Scientist: How does a small helical binder grip a surface where exposed hydrophobic side chains lie among arginines and polar loops? The target is a DUF4440 domain-containing protein from Rhizobium.

Its sequence is: MNRQTAETIIALEQCLHQPAIRTAQDRVTHLLAEDFIEFGSSGRIFDRQTTVAALAAETPSVPDERLETLDYVVKELAGEVVLITYRARRTGSWTGSIRETLRSSIWAFRDGRWQMIFHQGTIVPSA

The starting minibinder is: SSRNMEISEEEVRRRIEELADSLTPDSDPDEALDRFEESLGGKISLGDAAEIMDIYVIENADADEPLGNSPKINRLRRVLARLQERARQ

Modelled complex:
Amino acid sequence: MNRQTAETIIALEQCLHQPAIRTAQDRVTHLLAEDFIEFGSSGRIFDRQTTVAALAAETPSVPDERLETLDYVVKELAGEVVLITYRARRTGSWTGSIRETLRSSIWAFRDGRWQMIFHQGTIVPSA
Amino acid sequence: SSRNMEISEEEVRRRIEELADSLTPDSDPDEALDRFEESLGGKISLGDAAEIMDIYVIENADADEPLGNSPKINRLRRVLARLQERARQ
């Protein structure tokens, strides 16, 4: 898999971390496949419609915690199907408390654009 | 030293969860915080309550919503900011 494709997939994943993108229904709909499914870190299951609706309802966060994403790995599973995995870390500004999740997404090139077809979050247990 | 917490941390966390479930986009953080403090009955200092809520917010930041975020927790974070401010008094 070429470096340009890997950089593109990382950038697309990071778009969905941005509050301005997450609350823009048309932009989220564009990034998610019609058959999108997420297994949330809580064990809940989401599809494209419920995801778009849930994100549109977000109140902009107070920026007193930091989301950091790291350890990105991008693998080509098949022609035009890519797996991305990474670690998401949130740190509380008051206590320094740290919460991590492992994240995975599958992106597929369909209809002339990359679309997320699958996402899963897994909580990293506290030590 | 433990006498400044006459309510268990588990019970405080339950009250925080109830607070979070009660918040709407229109909720006033100060009014919500007033009700939360009343529910605690002075059994815990504001500083200790702020510490427990800060940890709760981090632990639940992406637990209930797609793509790693929670509107409920984001609303709770606004209350936490007010609680932290009161605790600094």

Colleague: It has to cover nonpolar surface while finding partners for the polar groups it shields from water. This binder presents helices 3 and 4 and the loop between them. Every effect I describe comes from a computed assessment of a predicted structure, so neither structures nor outcomes are measured.

Scientist: The first step is E65->M in that binder loop. What happens?

Colleague: The glutamate only grazes target E38, R44, F46 and A54. Predicted affinity nevertheless falls sharply, and the variant has no reliable placement. Such light contacts don't explain the loss, though a long hydrophobic side chain may disturb the loop.

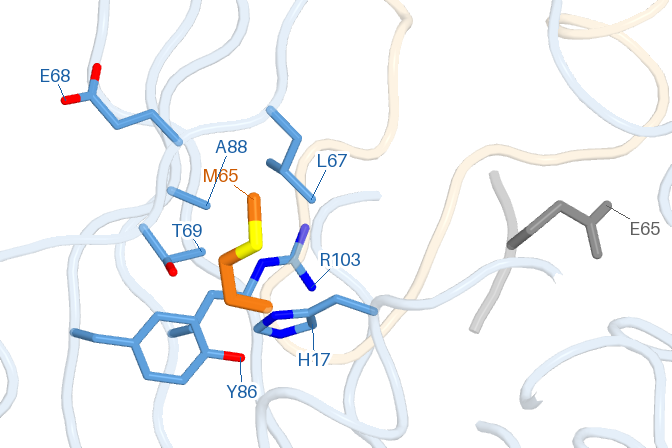
E65->M is overlaid on the earlier pose near target H17, Y86 and R103, with the old side chain gray, the new one orange and target residues blue. Dashes in these pictures mark polar contacts in a single prediction; the description keeps to bonds found in a majority of the models.

Scientist: What about D54->E in helix 3?

Colleague: The aspartate lies against target W94 and T95 and hydrogen-bonds to T95. Predicted affinity rises, making this the template, the best design so far on which later substitutions are made. Glutamate adds contact with target G92 and hydrogen bonds to the backbone of S93 and W94. Its extra methylene probably lets the carboxylate reach more of that loop.

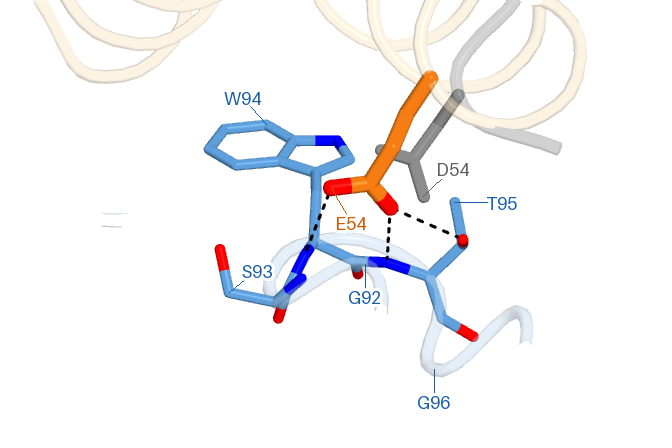
D54->E is shown beside target G92 through G96.

Scientist: And A50->V, a turn earlier?

Colleague: The alanine rests on target W94. With valine comes a large fall in predicted affinity, and the binding mode is uncertain. There may be no room for a branched side chain against the indole ring.

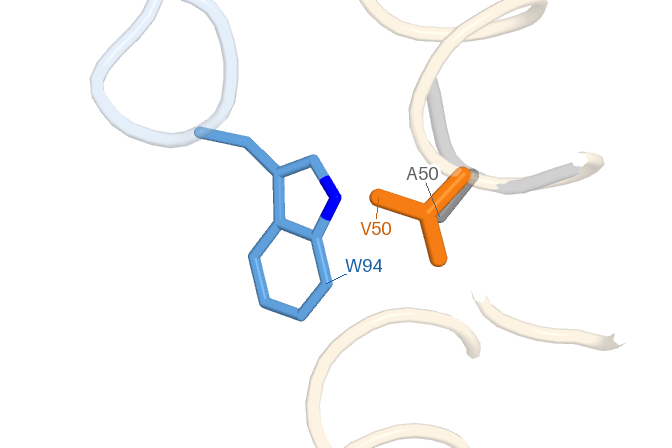
A50->V is superimposed on the earlier pose beside target W94.

Scientist: Back in the binder loop, what does P66->Y do?

Colleague: The proline nestles against target F46, T51 and A54. Predicted affinity falls steeply, leaving no trustworthy pose to inspect. Proline probably supplies both a compact nonpolar surface and a constrained backbone, whereas tyrosine is bulkier and more flexible.

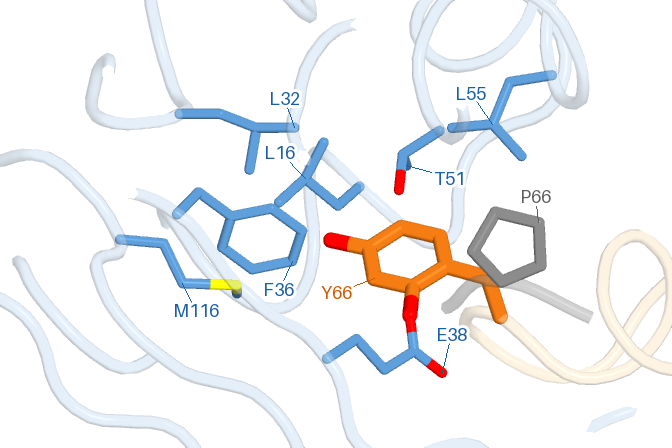
P66->Y appears with target L16, F36, T51 and L55.

Scientist: How does its neighbor respond to L67->E?

Colleague: The leucine contacts target L16, T51 and H119, while its backbone hydrogen-bonds to target R22 and E38. Predicted affinity falls a long way, and no convincing complex emerges. Putting a carboxylate into this largely nonpolar patch likely costs too much in lost hydration.

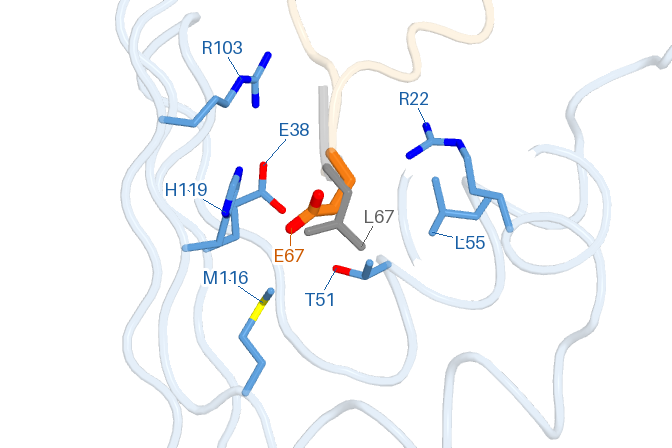
L67->E is drawn among target R22, E38, T51 and H119.

Scientist: Next along the loop is G68->A.

Colleague: The glycine makes only glancing contact with target R22, R90 and R103. Predicted affinity falls. Alanine merely brushes target R22 and E38, so the contacts say little. The loop may need a backbone shape that glycine adopts most easily.

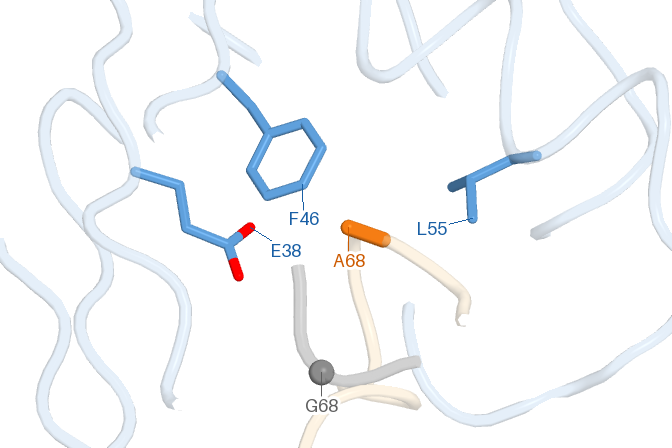
G68->A is shown near target E38, F46 and L55, with the old binder overlaid on the new pose.

Scientist: What about Q84->M in helix 4?

Colleague: The glutamine leans on target W94. Here predicted affinity rises, and M84 joins E54 in the template. Methionine meets the same tryptophan, and its nonpolar, polarizable side chain plausibly suits the ring better. The backbone of binder G47 also gains a hydrogen bond to W94, while binder R78 loses one to target P60.

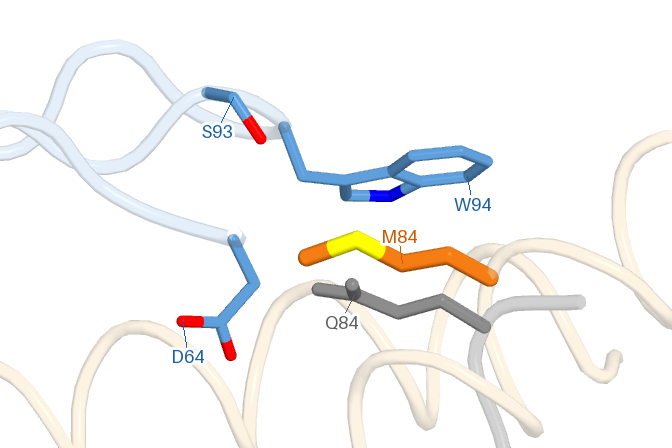
Q84->M appears beside target D64, S93 and W94.

Scientist: How does G68->E fare on that template?

Colleague: The glycine now skims target R22, E58 and R103. Predicted affinity falls, even though glutamate forms a salt bridge with R103. Hydrogen bonds from binder G47 to target W94 and from binder N74 to target T59 disappear, suggesting that accommodating a side chain here disturbs the wider fit.

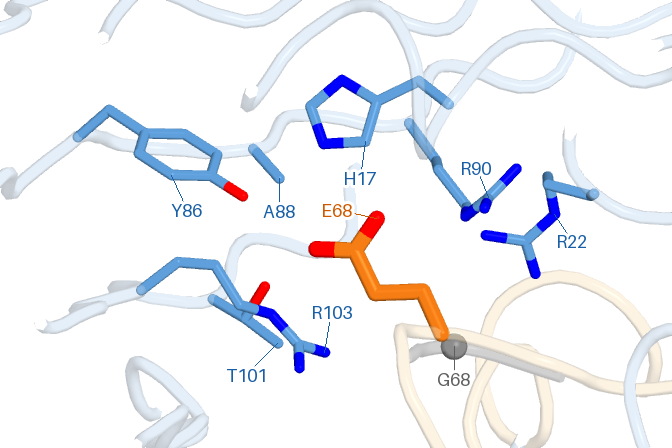
G68->E is drawn with target R22, R90 and R103.

Scientist: And E54->H?

Colleague: The glutamate hydrogen-bonds to the target backbone at S93, W94 and T95. This step brings a fall in predicted affinity. Histidine still lies against the loop and bonds to the T95 side chain, but loses those backbone bonds. A carboxylate seems better at accepting several hydrogen bonds at once.

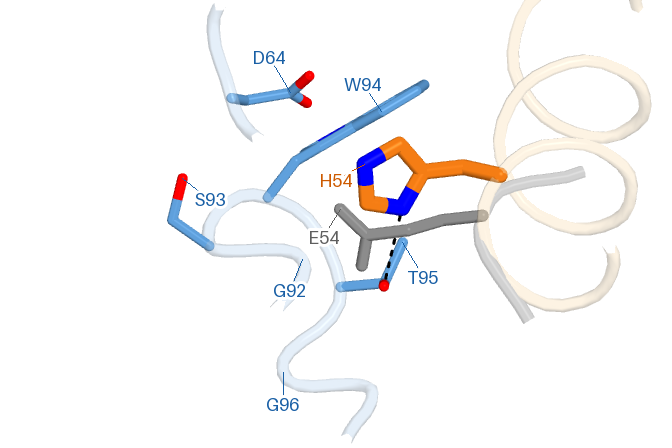
E54->H is shown with target D64, S93, W94 and T95.

Scientist: What comes of E51->P, also in helix 3?

Colleague: The glutamate sits against target T95. With proline, predicted affinity falls. The contact moves to target W94, and binder G47 and N74 lose their hydrogen bonds to the target. Proline lacks a backbone NH and may distort the helix.

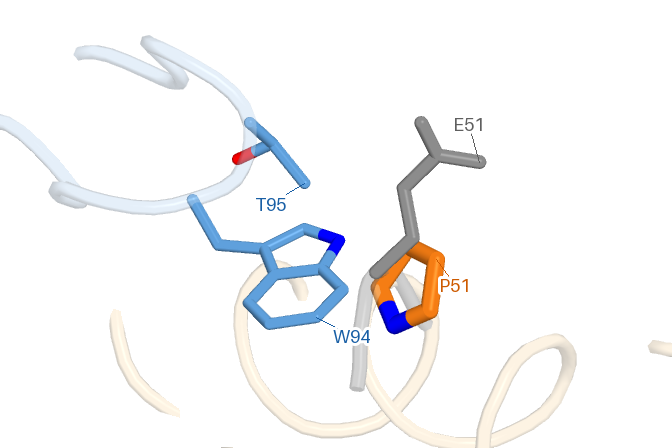
E51->P appears next to target W94 and T95.

Scientist: Returning to the binder loop, what about E65->L?

Colleague: In this template the glutamate touches target G40 and F46 and hydrogen-bonds to S41 and S42, though it sits near the like-charged target E38. Predicted affinity falls. Leucine settles against target F46, A54 and L55, with backbone bonds to E38 and R103, while binder P66 loses F46 and binder D62 loses its salt bridge to R103. As with methionine, a hydrophobic side chain may pull the loop out of its arrangement.

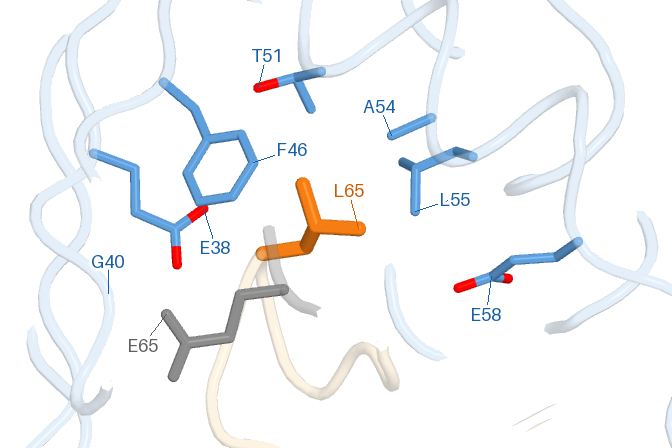
E65->L is drawn among target E38, F46, A54 and L55.

Scientist: What does the charge reversal E51->K do?

Colleague: The glutamate's partner is again target T95. Predicted affinity holds about steady, so the template keeps E51. Lysine touches the same threonine, which suggests that charge matters little here.

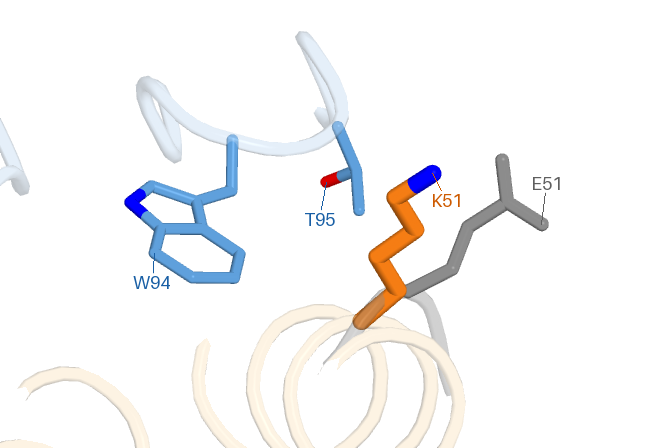
E51->K is shown beside target W94 and T95.

Scientist: And G68->D?

Colleague: The glycine is just within reach of target R22, E58 and R103. Predicted affinity falls. Aspartate forms salt bridges with target R90 and R103, but binder N74 and R75 lose contact with target T59. Since alanine and glutamate also lose ground, glycine's small size or backbone freedom probably outweighs the added charge pairs.

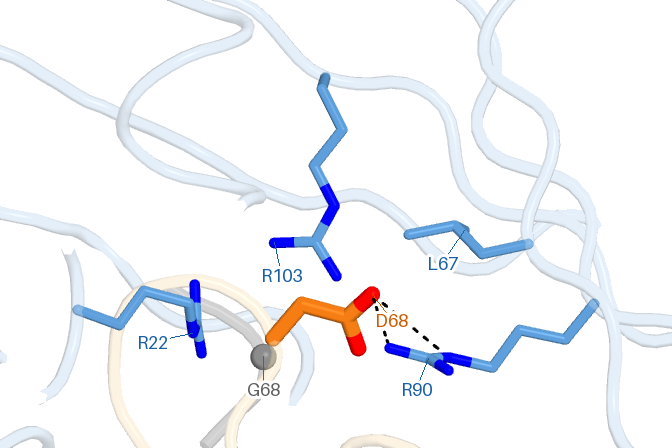
G68->D appears with target R22, R90 and R103.

Scientist: How about R77->E in helix 4?

Colleague: The arginine forms a salt bridge with the target's own E65 and lies near the like-charged target R90. Predicted affinity falls, and the binder shifts. The new glutamate contacts target G92, W94 and T95, hydrogen-bonding to T95, while binder G47, A50 and E51 lose their contacts with that loop. Reversing this charge may favor a less complementary orientation.

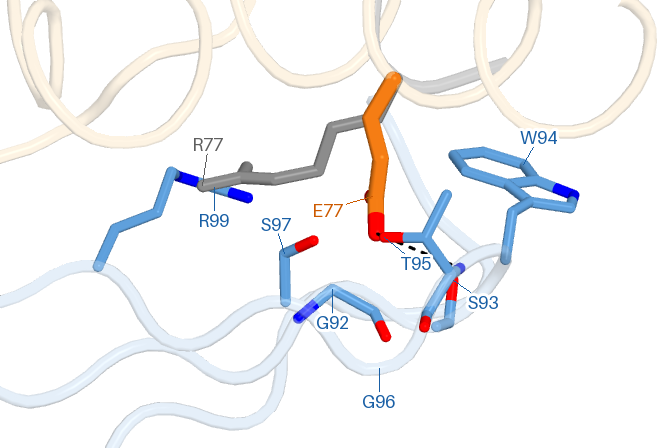
R77->E is shown near target G92, W94 and T95, with the old binder superimposed on the new pose.

Scientist: What happens with G47->V in helix 3?

Colleague: The glycine's backbone hydrogen-bonds to target W94. Predicted affinity is essentially unchanged, and glycine stays. Valine only grazes W94, while binder I55 picks up contact with target T95. The hydrogen bond may be dispensable, or the new contact may offset its loss.

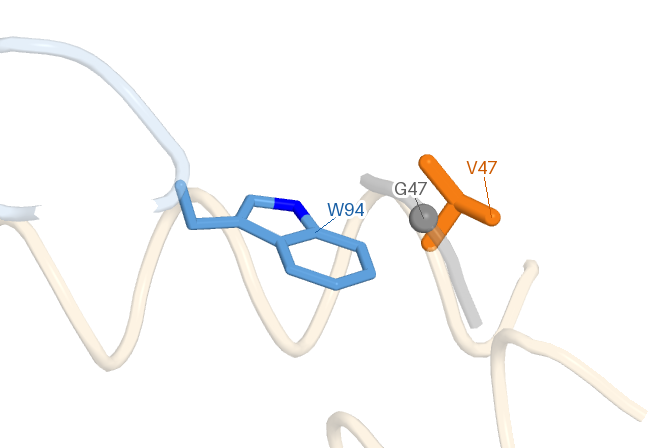
G47->V is drawn beside target W94.

Scientist: And I58->L, further along that helix?

Colleague: The isoleucine lies across target R90, G92, S97, I98 and R99. Predicted affinity rises, so L58 enters the template. Leucine keeps most of these contacts, exchanging target I98 for target E65, and binder E59 trades a backbone hydrogen bond to R99 for a salt bridge. Moving the side-chain branch away from the backbone may seat the helix better.

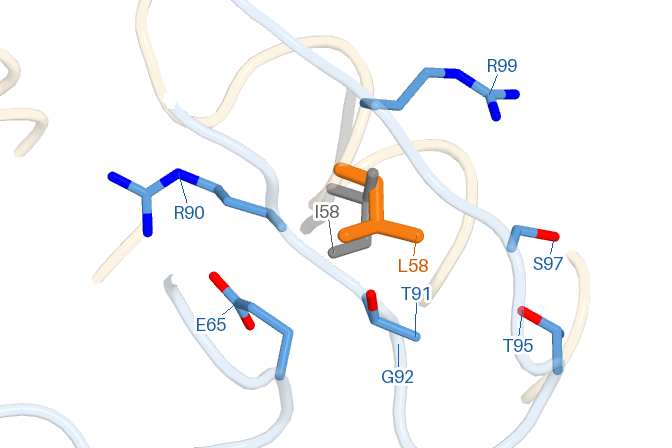
I58->L appears among target E65, R90, G92, S97 and R99.

Scientist: What about L58->K at the same position?

Colleague: The leucine covers target E65, R90, G92, S97 and R99. There is a severe fall in predicted affinity, and the binder cannot be placed with confidence. Lysine would bring positive charge close to two arginines, a likely source of repulsion.

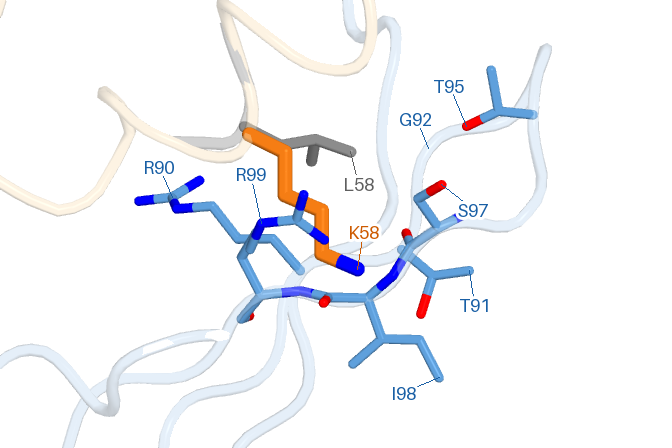
L58->K is overlaid on the earlier pose near target R90, S97 and R99.

Scientist: And E65->S in the binder loop?

Colleague: In the current template the glutamate makes only faint contact with target E38, R44 and F46. Predicted affinity rises, and serine is kept. It hardly touches E38 and F46 itself, but the backbone of binder G68 gains a hydrogen bond to target R22. A small polar residue may let the loop settle, without glutamate's charge near E38 or the hydrophobic bulk of methionine and leucine.

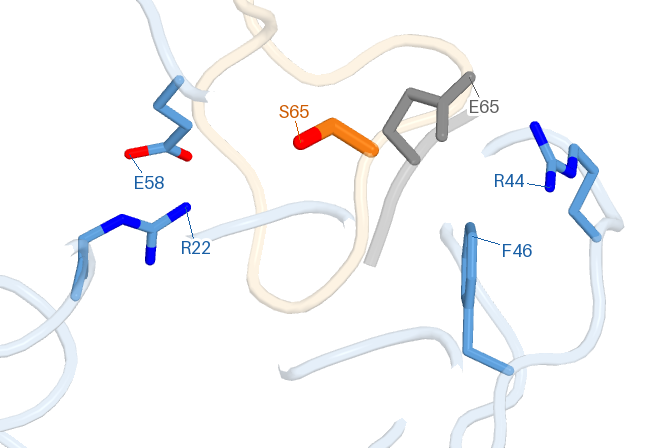
E65->S is shown with target R22, R44, F46 and E58.

Scientist: Which design comes out best overall?

Colleague: The one carrying D54->E/I58->L/E65->S/Q84->M. Its predicted affinity is far above that of the start, and its interface is modelled with confidence.

Its sequence is: SSRNMEISEEEVRRRIEELADSLTPDSDPDEALDRFEESLGGKISLGDAAEIMEIYVLENADADSPLGNSPKINRLRRVLARLMERARQ

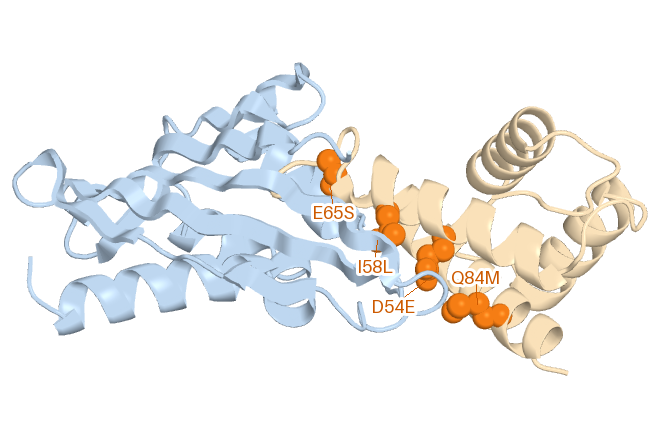
The final complex is shown with the target pale blue, the binder pale orange and the side chains that differ from the start as orange spheres.

Scientist: So what does this target want from a binder?

Colleague: The predictions favor a close fit around the target loop that carries W94. On the binder, that means a small alanine at 50, a nonpolar methionine at 84, and a glutamate at 54 that reaches the loop's backbone. They favor leucine at 58 against target R90 and R99, and arginine over glutamate at 77. Binder E59 and D62 pair with target arginines, although no substitution tests them.

In the binder loop, they favor proline at 66 and leucine at 67 on the nonpolar patch, flanked by a small polar serine at 65 and glycine at 68. Positions 47 and 51 look more tolerant, apart from proline at 51. The changes to avoid are extra bulk at 50 or 66, large hydrophobic residues at 65, positive charge at 58, negative charge at 67, and a side chain at 68, even one that gains a salt bridge.